Editing a nanobody against a bacterial four-helix bundle protein

Target sequence: MKITKFQDLEIWQLAIDLVILVYKLSNGVKFTRDFGLRDQVRRAVVSIVSNIAEGFEMNNNNDFIRFLRIAKGSTGEVKTQLIIAWRLNYISEAEFKDVLAKLDMLSLKIGKFISYLLSKRKNKEFTTR

Starting nanobody sequence: QVQLQESGGGLVQAGGSLRLSCAASGTLRNVLLEGWYRQAPGKERELVAGIVLGKAIVYADSVKSRFTISRDNAKNTVYLQMNSLKPEDTAVYYCAAFLLGDVLLEYWGQGTQVTVSS

Backbone model:
């Protein structure tokens, strides 16, 4: 059966909190003037949530894993863009460390979720690839 | 401008049910999250159930299978059906809507108390 644990709030709450935080940070005085980086990081962080939601809509674990891997890749994209923002002094070191900790935690939880879904293949519930 | 009005809280015995309602004034556009948070005494406010990007329904692990979130688009109202209530569910429940625009807009209801007696 579909894995009810994967409707769990931790991934969703972290993803939602990250969108809220990135929108807030990218609206800072210096950051908001860099329209290119601002739009890119906002699009990337929303993409995390969108790919988790799309994967959740899928009928099987193999498709869900594929979308989760895309979401995990988007966490890396956001990380790179926030490093750039921090090095350009758009966000403070404290702000950067806070958002990075949340982003790394989300990436870890998505990875654990993927591993859990892969473990269910041994039970013949779904096929990968 | 959006205003959120909760109703349906109260006192109920363990094992009982309540239905919370959240009516929104105005149209919700570009919704990141529409749903329910709760805050128990001495604890941080936590997401209980939500509709994410108008599409994915999510639940806290502690309420999964007991709570159901739903939306009536005609009434512009979100419901939280709470079954098999436990004393641990005692909290102030808040309706929330977060909208994505040039800034993030957070709308919160005033809260409704849910008390579950043993």

The site on this four-helix bundle protein is largely helical, with a hydrophobic stretch (Leu9, Trp12, Ile16, Val19, Ile20, Tyr23, Val46, Val49, Ala53) and charged residues including Lys24, Arg42, Glu54 and Glu57. All structures and outcomes here are model predictions, untested by experiment.

Numbering is sequential along each chain, not by an antibody scheme. Edits are always in the nanobody, and target residues are labelled as such. Each mutant is made from and compared with the incumbent, the best design so far.

1. Q: What does L100I in CDR3 do? A: Predicted affinity falls sharply. Leu100 lies against target Tyr23 and Val46, whereas the isoleucine mutant cannot be placed reliably. Both side chains are equally large, so branching nearer the backbone may spoil the fit.

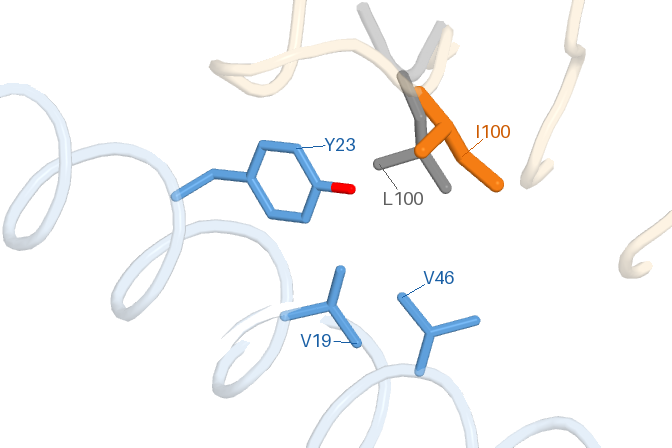
L100I overlaid on the earlier pose near target Val19, Tyr23 and Val46, with the old side chain gray, the new one orange and target residues blue. Only one of the repeated predictions is pictured each time, with dashes for its possible hydrogen bonds; the text goes by what most predictions agree on, which may be fewer bonds.

2. Q: How does E106Q in CDR3 fare? A: It is predicted to be beneficial and becomes the incumbent. Residue 106 loses its charge but only grazes target Ile20 either way. Elsewhere, Leu104 gains target Val19, while target Asp8 loses both an unfavorable neighbor, Asp61, and a salt bridge to Lys64. These contacts do not clearly explain the gain.

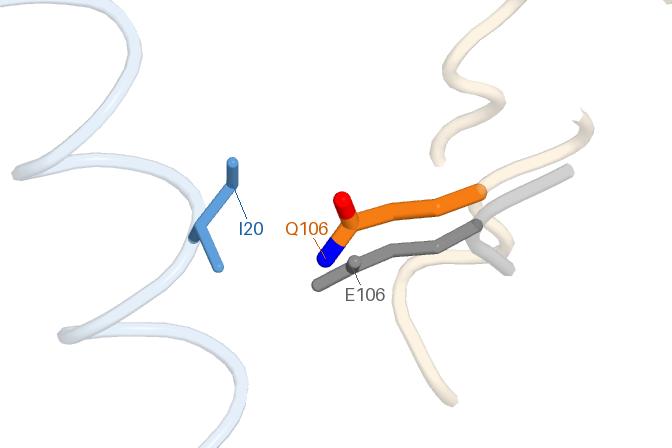
E106Q beside target Ile20.

3. Q: What follows from A56T and I57P in CDR2? A: The mutant is expected to be a stronger binder, and both edits carry forward. Ala56 touches target Trp12 and Ala53; Thr56 trades Trp12 for Glu57, to which it hydrogen-bonds. Residue 57 makes no lasting contact in either form, and Leu32 gains target Val49. The new bond or a proline-stiffened loop could help, but neither edit is tested alone.

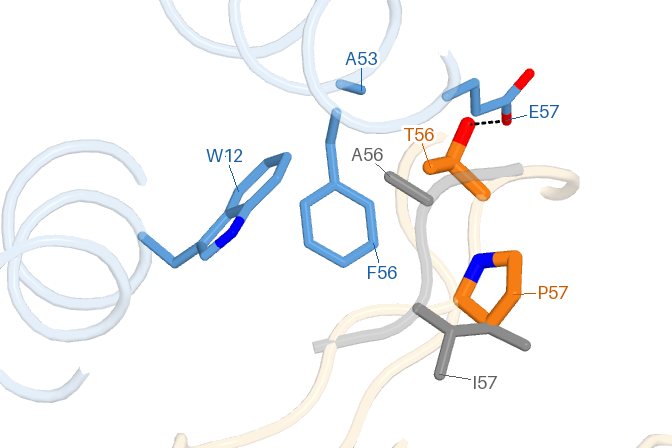
A56T and I57P with target Trp12, Ala53, Phe56 and Glu57.

4. Q: What about G101S in CDR3? A: It is far less likely to bind, by the model. The backbone of Gly101 hydrogen-bonds to target Arg42, and with serine no dependable binding position emerges. The loop may prefer a backbone shape that glycine adopts most easily.

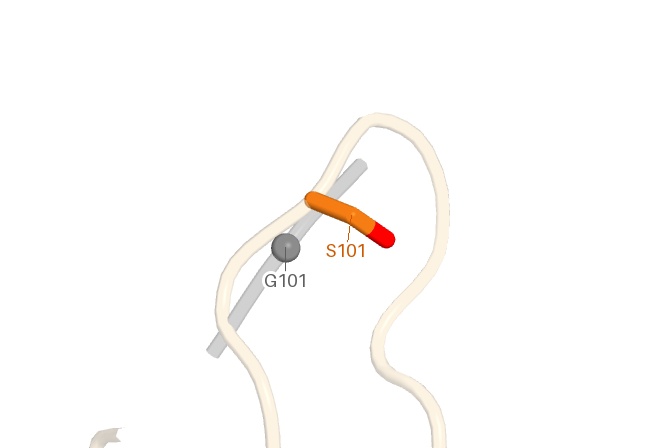
G101S, with no target residue close enough to be drawn.

5. Q: How do V52I and T56I in CDR2 combine with Q106E in CDR3? A: The mutant underperforms in silico. Ile52 adds target Ile16 to its Trp12 contact, Ile56 reaches target Trp12 but forfeits the hydrogen bond to Glu57, and Glu106 forms a salt bridge with target Lys24. Meanwhile Leu32, Phe98 and Leu104 lose target Val49, Ile16 and Val19, respectively. Those losses may outweigh the gains, though no one edit can be blamed.

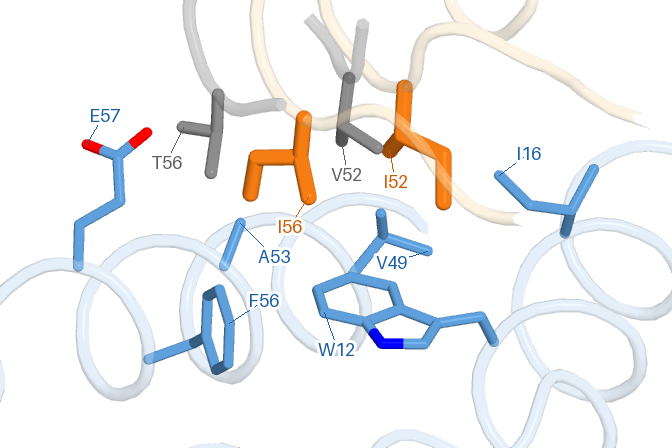
T56I and V52I among target Trp12, Ile16, Val49, Ala53, Phe56 and Glu57.

6. Q: What happens with G101L and D102E in CDR3? A: The pair is predicted to be strongly deleterious. Gly101 and Asp102 both bond to target Arg42 through their backbones, and the mutant has no trustworthy pose. Glutamate preserves the charge, so a disturbed loop shape is a plausible cause.

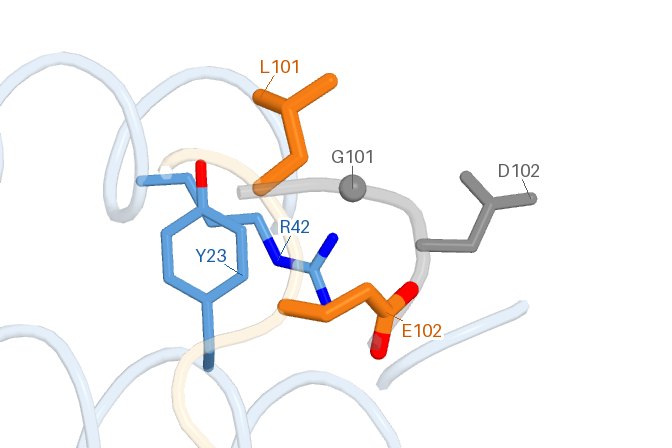
G101L and D102E overlaid on the earlier pose near target Tyr23 and Arg42.

7. Q: What comes of Y59R in CDR2 with F98I and G101S in CDR3? A: Predicted affinity falls. Arg59 loses tyrosine's light touch on target Leu9, and the smaller Ile98 keeps target Ile20 but not Ile16. Ser101 only brushes target Tyr23 and Arg42, without glycine's hydrogen bond. Serine is thus compatible with a modelled complex here, though the contacts do not show why this mutant suffers less than G101S alone.

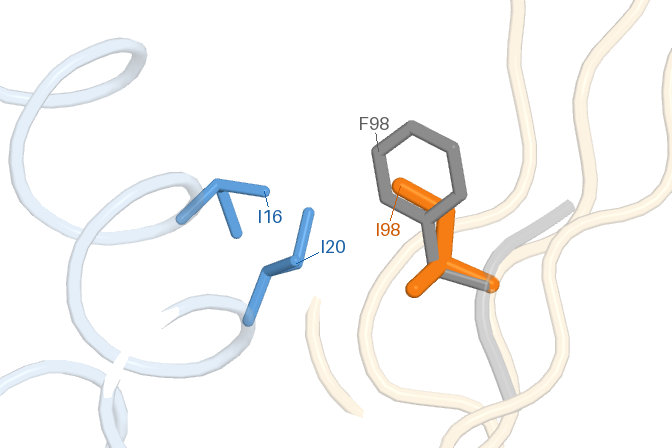
F98I beside target Ile16 and Ile20.

8. Q: How do L53K and T56I in CDR2 fare with L104V in CDR3? A: This mutant outperforms in silico and becomes the incumbent. Residue 53 shifts from target Val49 and Ser50 to Val46, probably using lysine's hydrocarbon stem. Ile56 gives up the hydrogen bond but spans target Ala53, Glu54 and Glu57, and Val104 retains target Val19, Ile20 and Tyr23. Leu33 and Leu47 gain target Trp12 and Val52 gains target Ala53, while Leu32, Leu33 and Phe98 lose target Val49, Ile16 and Ile20, respectively. T56I also appears in mutant 5, so the credit belongs to the combination.

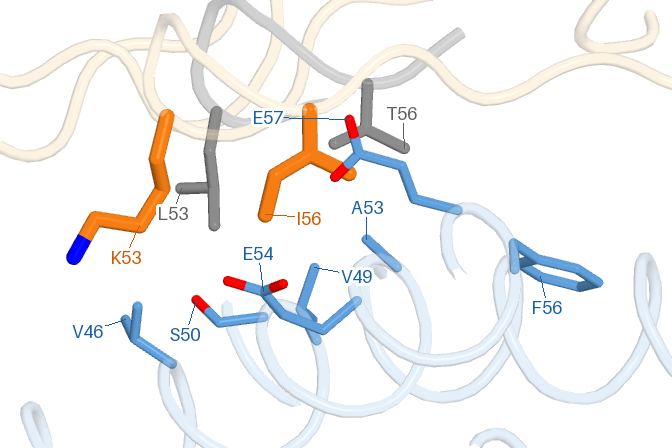
T56I and L53K with target Val46, Val49, Ser50, Ala53, Glu54, Phe56 and Glu57.

9. Q: What do L32E in CDR1 and D102N in CDR3 do? A: A much weaker binder is expected, with no reliable placement. Leu32 rests on target Ile16 and Val19, where a charge would probably be costly to bury. The simultaneous change at Asp102, whose backbone holds target Arg42, may also contribute.

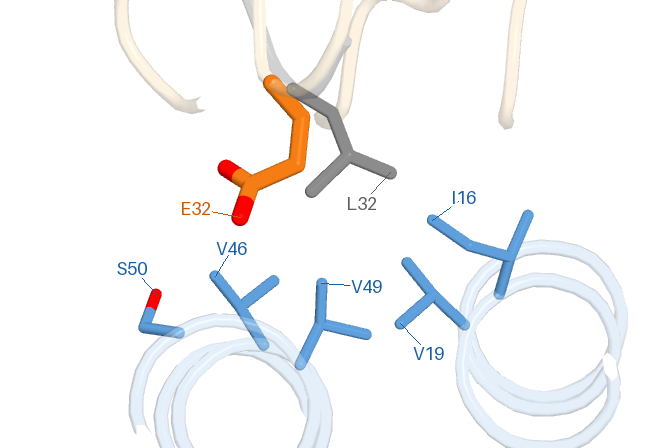
L32E overlaid on the earlier pose near target Ile16, Val19, Val46, Val49 and Ser50.

10. Q: What about D102S and V104L in CDR3? A: Predicted affinity drops steeply, and the pose becomes uncertain. Val104 covers target Val19, Ile20 and Tyr23, as leucine does in earlier incumbents. Suspicion therefore leans toward losing Asp102, whose side chain may support the backbone that meets target Arg42, but that edit is not isolated.

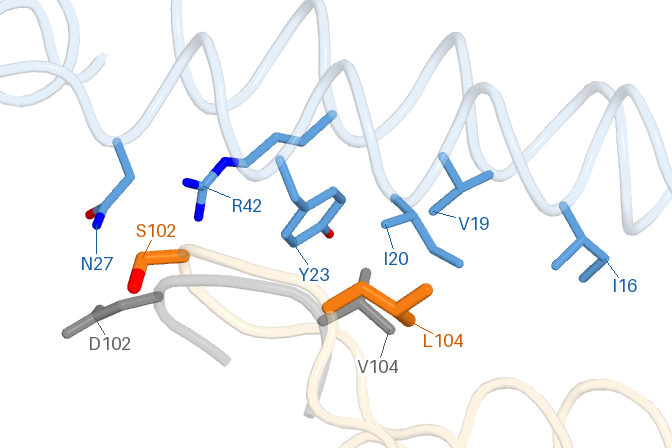
V104L and D102S overlaid on the earlier pose near target Ile16, Val19, Ile20, Tyr23, Asn27 and Arg42.

11. Q: How does L100W in CDR3 fare? A: It underperforms badly in silico. Leucine's contacts with target Tyr23 and Val46 give way to an unresolved complex. Since both isoleucine and the bulkier tryptophan fare poorly, this spot seems to select for shape as well as hydrophobicity.

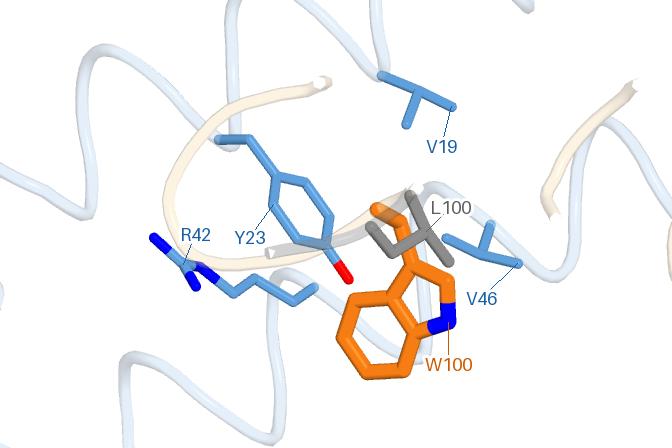
L100W overlaid on the earlier pose near target Val19, Tyr23, Arg42 and Val46.

12. Q: What follows from L32M, V58K and D102A, one in each CDR? A: By the model, binding becomes far less likely, and no convincing pose appears. The edits disturb Leu32 on target Ile16 and Val19, Val58 on target Trp12 and Ala53, and Asp102 at target Arg42. Lysine seems ill suited to valine's nonpolar surroundings, but any of the three could be responsible.

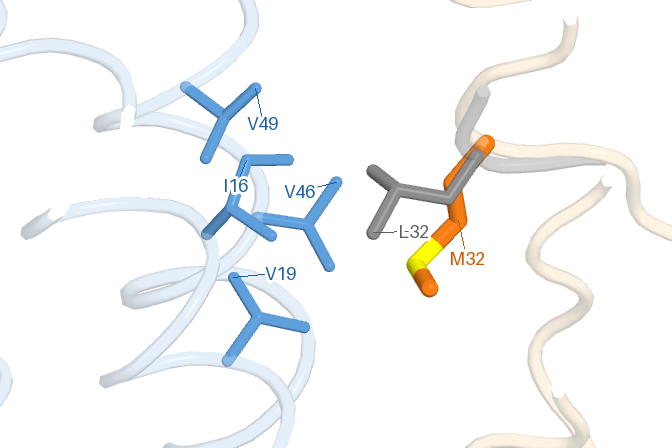
L32M overlaid on the earlier pose near target Ile16, Val19, Val46 and Val49.

13. Q: What happens with L33R in CDR1, P57N in CDR2 and Q106E in CDR3? A: Together they are predicted to be highly deleterious, leaving the placement in doubt. In the incumbent, Leu33 meets target Trp12, Pro57 meets target Glu57 and Gln106 skims target Ile20. Added charges near hydrophobic residues and a looser CDR2 are possible causes that cannot be separated.

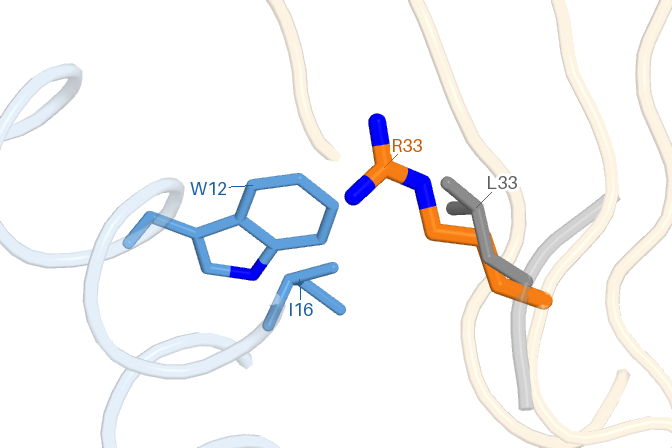
L33R overlaid on the earlier pose near target Trp12 and Ile16.

14. Q: What does L32Y in CDR1 do? A: Predicted affinity falls a long way, and the model cannot settle on a complex. This lone edit shows that position 32 is sensitive. Leucine's place against target Ile16 and Val19 may not accommodate a rigid ring with a hydroxyl.

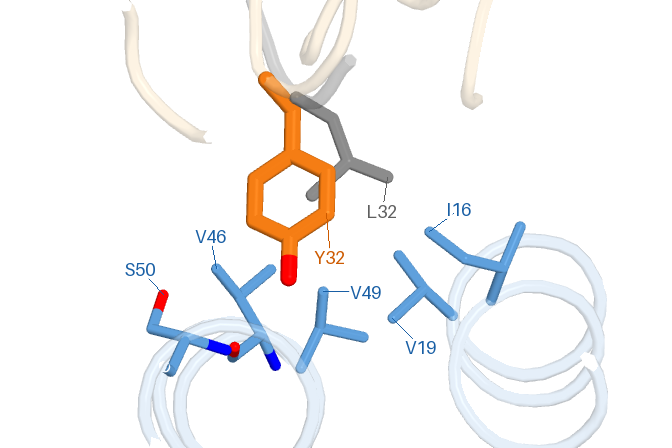
L32Y overlaid on the earlier pose near target Ile16, Val19, Val46, Val49 and Ser50.

15. Q: How do L32I, I56W and G101Q, one in each CDR, combine? A: The mutant is expected to be a far weaker binder and lacks a credible pose. It reshapes the side chain on target Ile16 and Val19, enlarges the one on target Ala53, Glu54 and Glu57, and replaces the glycine bonded to target Arg42. Each could upset the fit.

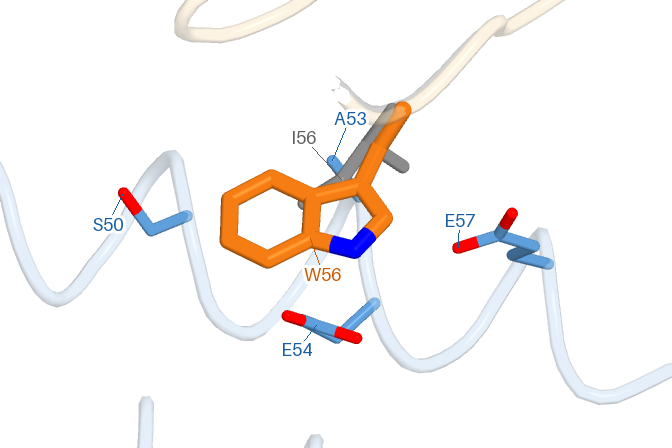
I56W overlaid on the earlier pose near target Ser50, Ala53, Glu54 and Glu57.

16. Q: What about I56K in CDR2? A: It is predicted to be severely deleterious, with no secure placement. Lysine might seem a natural partner for target Glu54 and Glu57, but Ile56 also covers target Ala53. Alanine, threonine and isoleucine all serve here in incumbents, suggesting that compactness matters more than opposite charge.

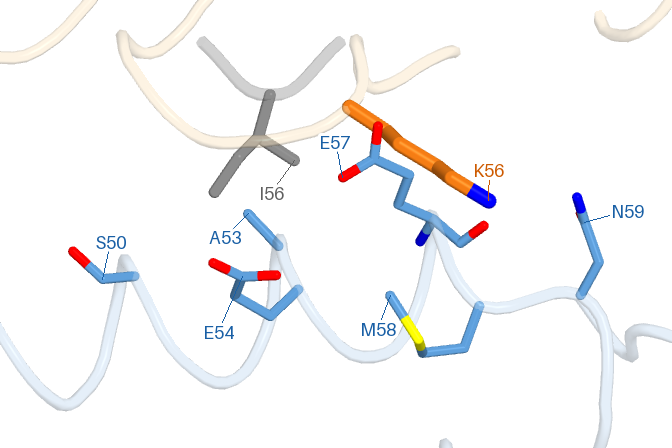
I56K overlaid on the earlier pose near target Ser50, Ala53, Glu54, Glu57, Met58 and Asn59.

The best design overall is mutant 8, carrying L53K, A56I, I57P, L104V and E106Q relative to the start. Its interface is confidently modelled, and it is expected to be a much stronger binder than the starting nanobody.

Final sequence: QVQLQESGGGLVQAGGSLRLSCAASGTLRNVLLEGWYRQAPGKERELVAGIVKGKIPVYADSVKSRFTISRDNAKNTVYLQMNSLKPEDTAVYYCAAFLLGDVVLQYWGQGTQVTVSS

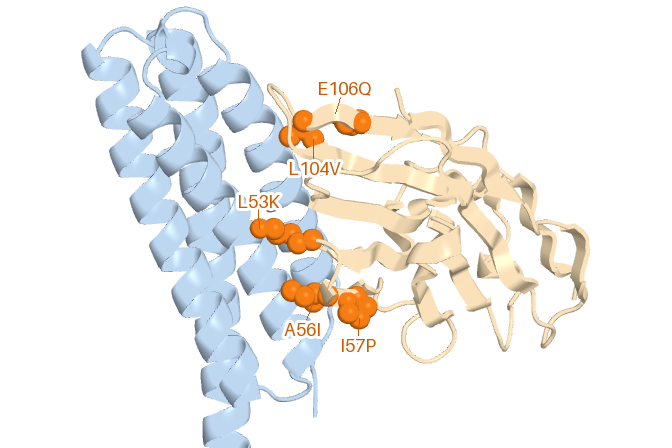
The final complex, with the target pale blue, the nanobody pale orange and side chains that differ from the start as orange spheres.

For this target, the predictions favor a closely fitted, mostly hydrophobic surface. Leu33, Leu47, Val52 and Val58 surround target Trp12, while Leu32, Phe98 and Val104 cover the patch of target Ile16, Val19 and Ile20. Position 100 prefers leucine against target Tyr23 and Val46. Gly101 and Asp102 present their backbones to target Arg42, although Asp102 is never edited alone. Position 56 suits a compact side chain beside target Ala53, and Lys53, Pro57 and neutral Gln106 complete the favored set.

The predictions argue against large aromatics at 32 and 100, isoleucine at 100, replacing Gly101 and lysine at 56. Less certainly, they discourage charges at 32, 33 and 58. A new salt bridge is no guarantee of better predicted binding when hydrophobic contacts are lost alongside it.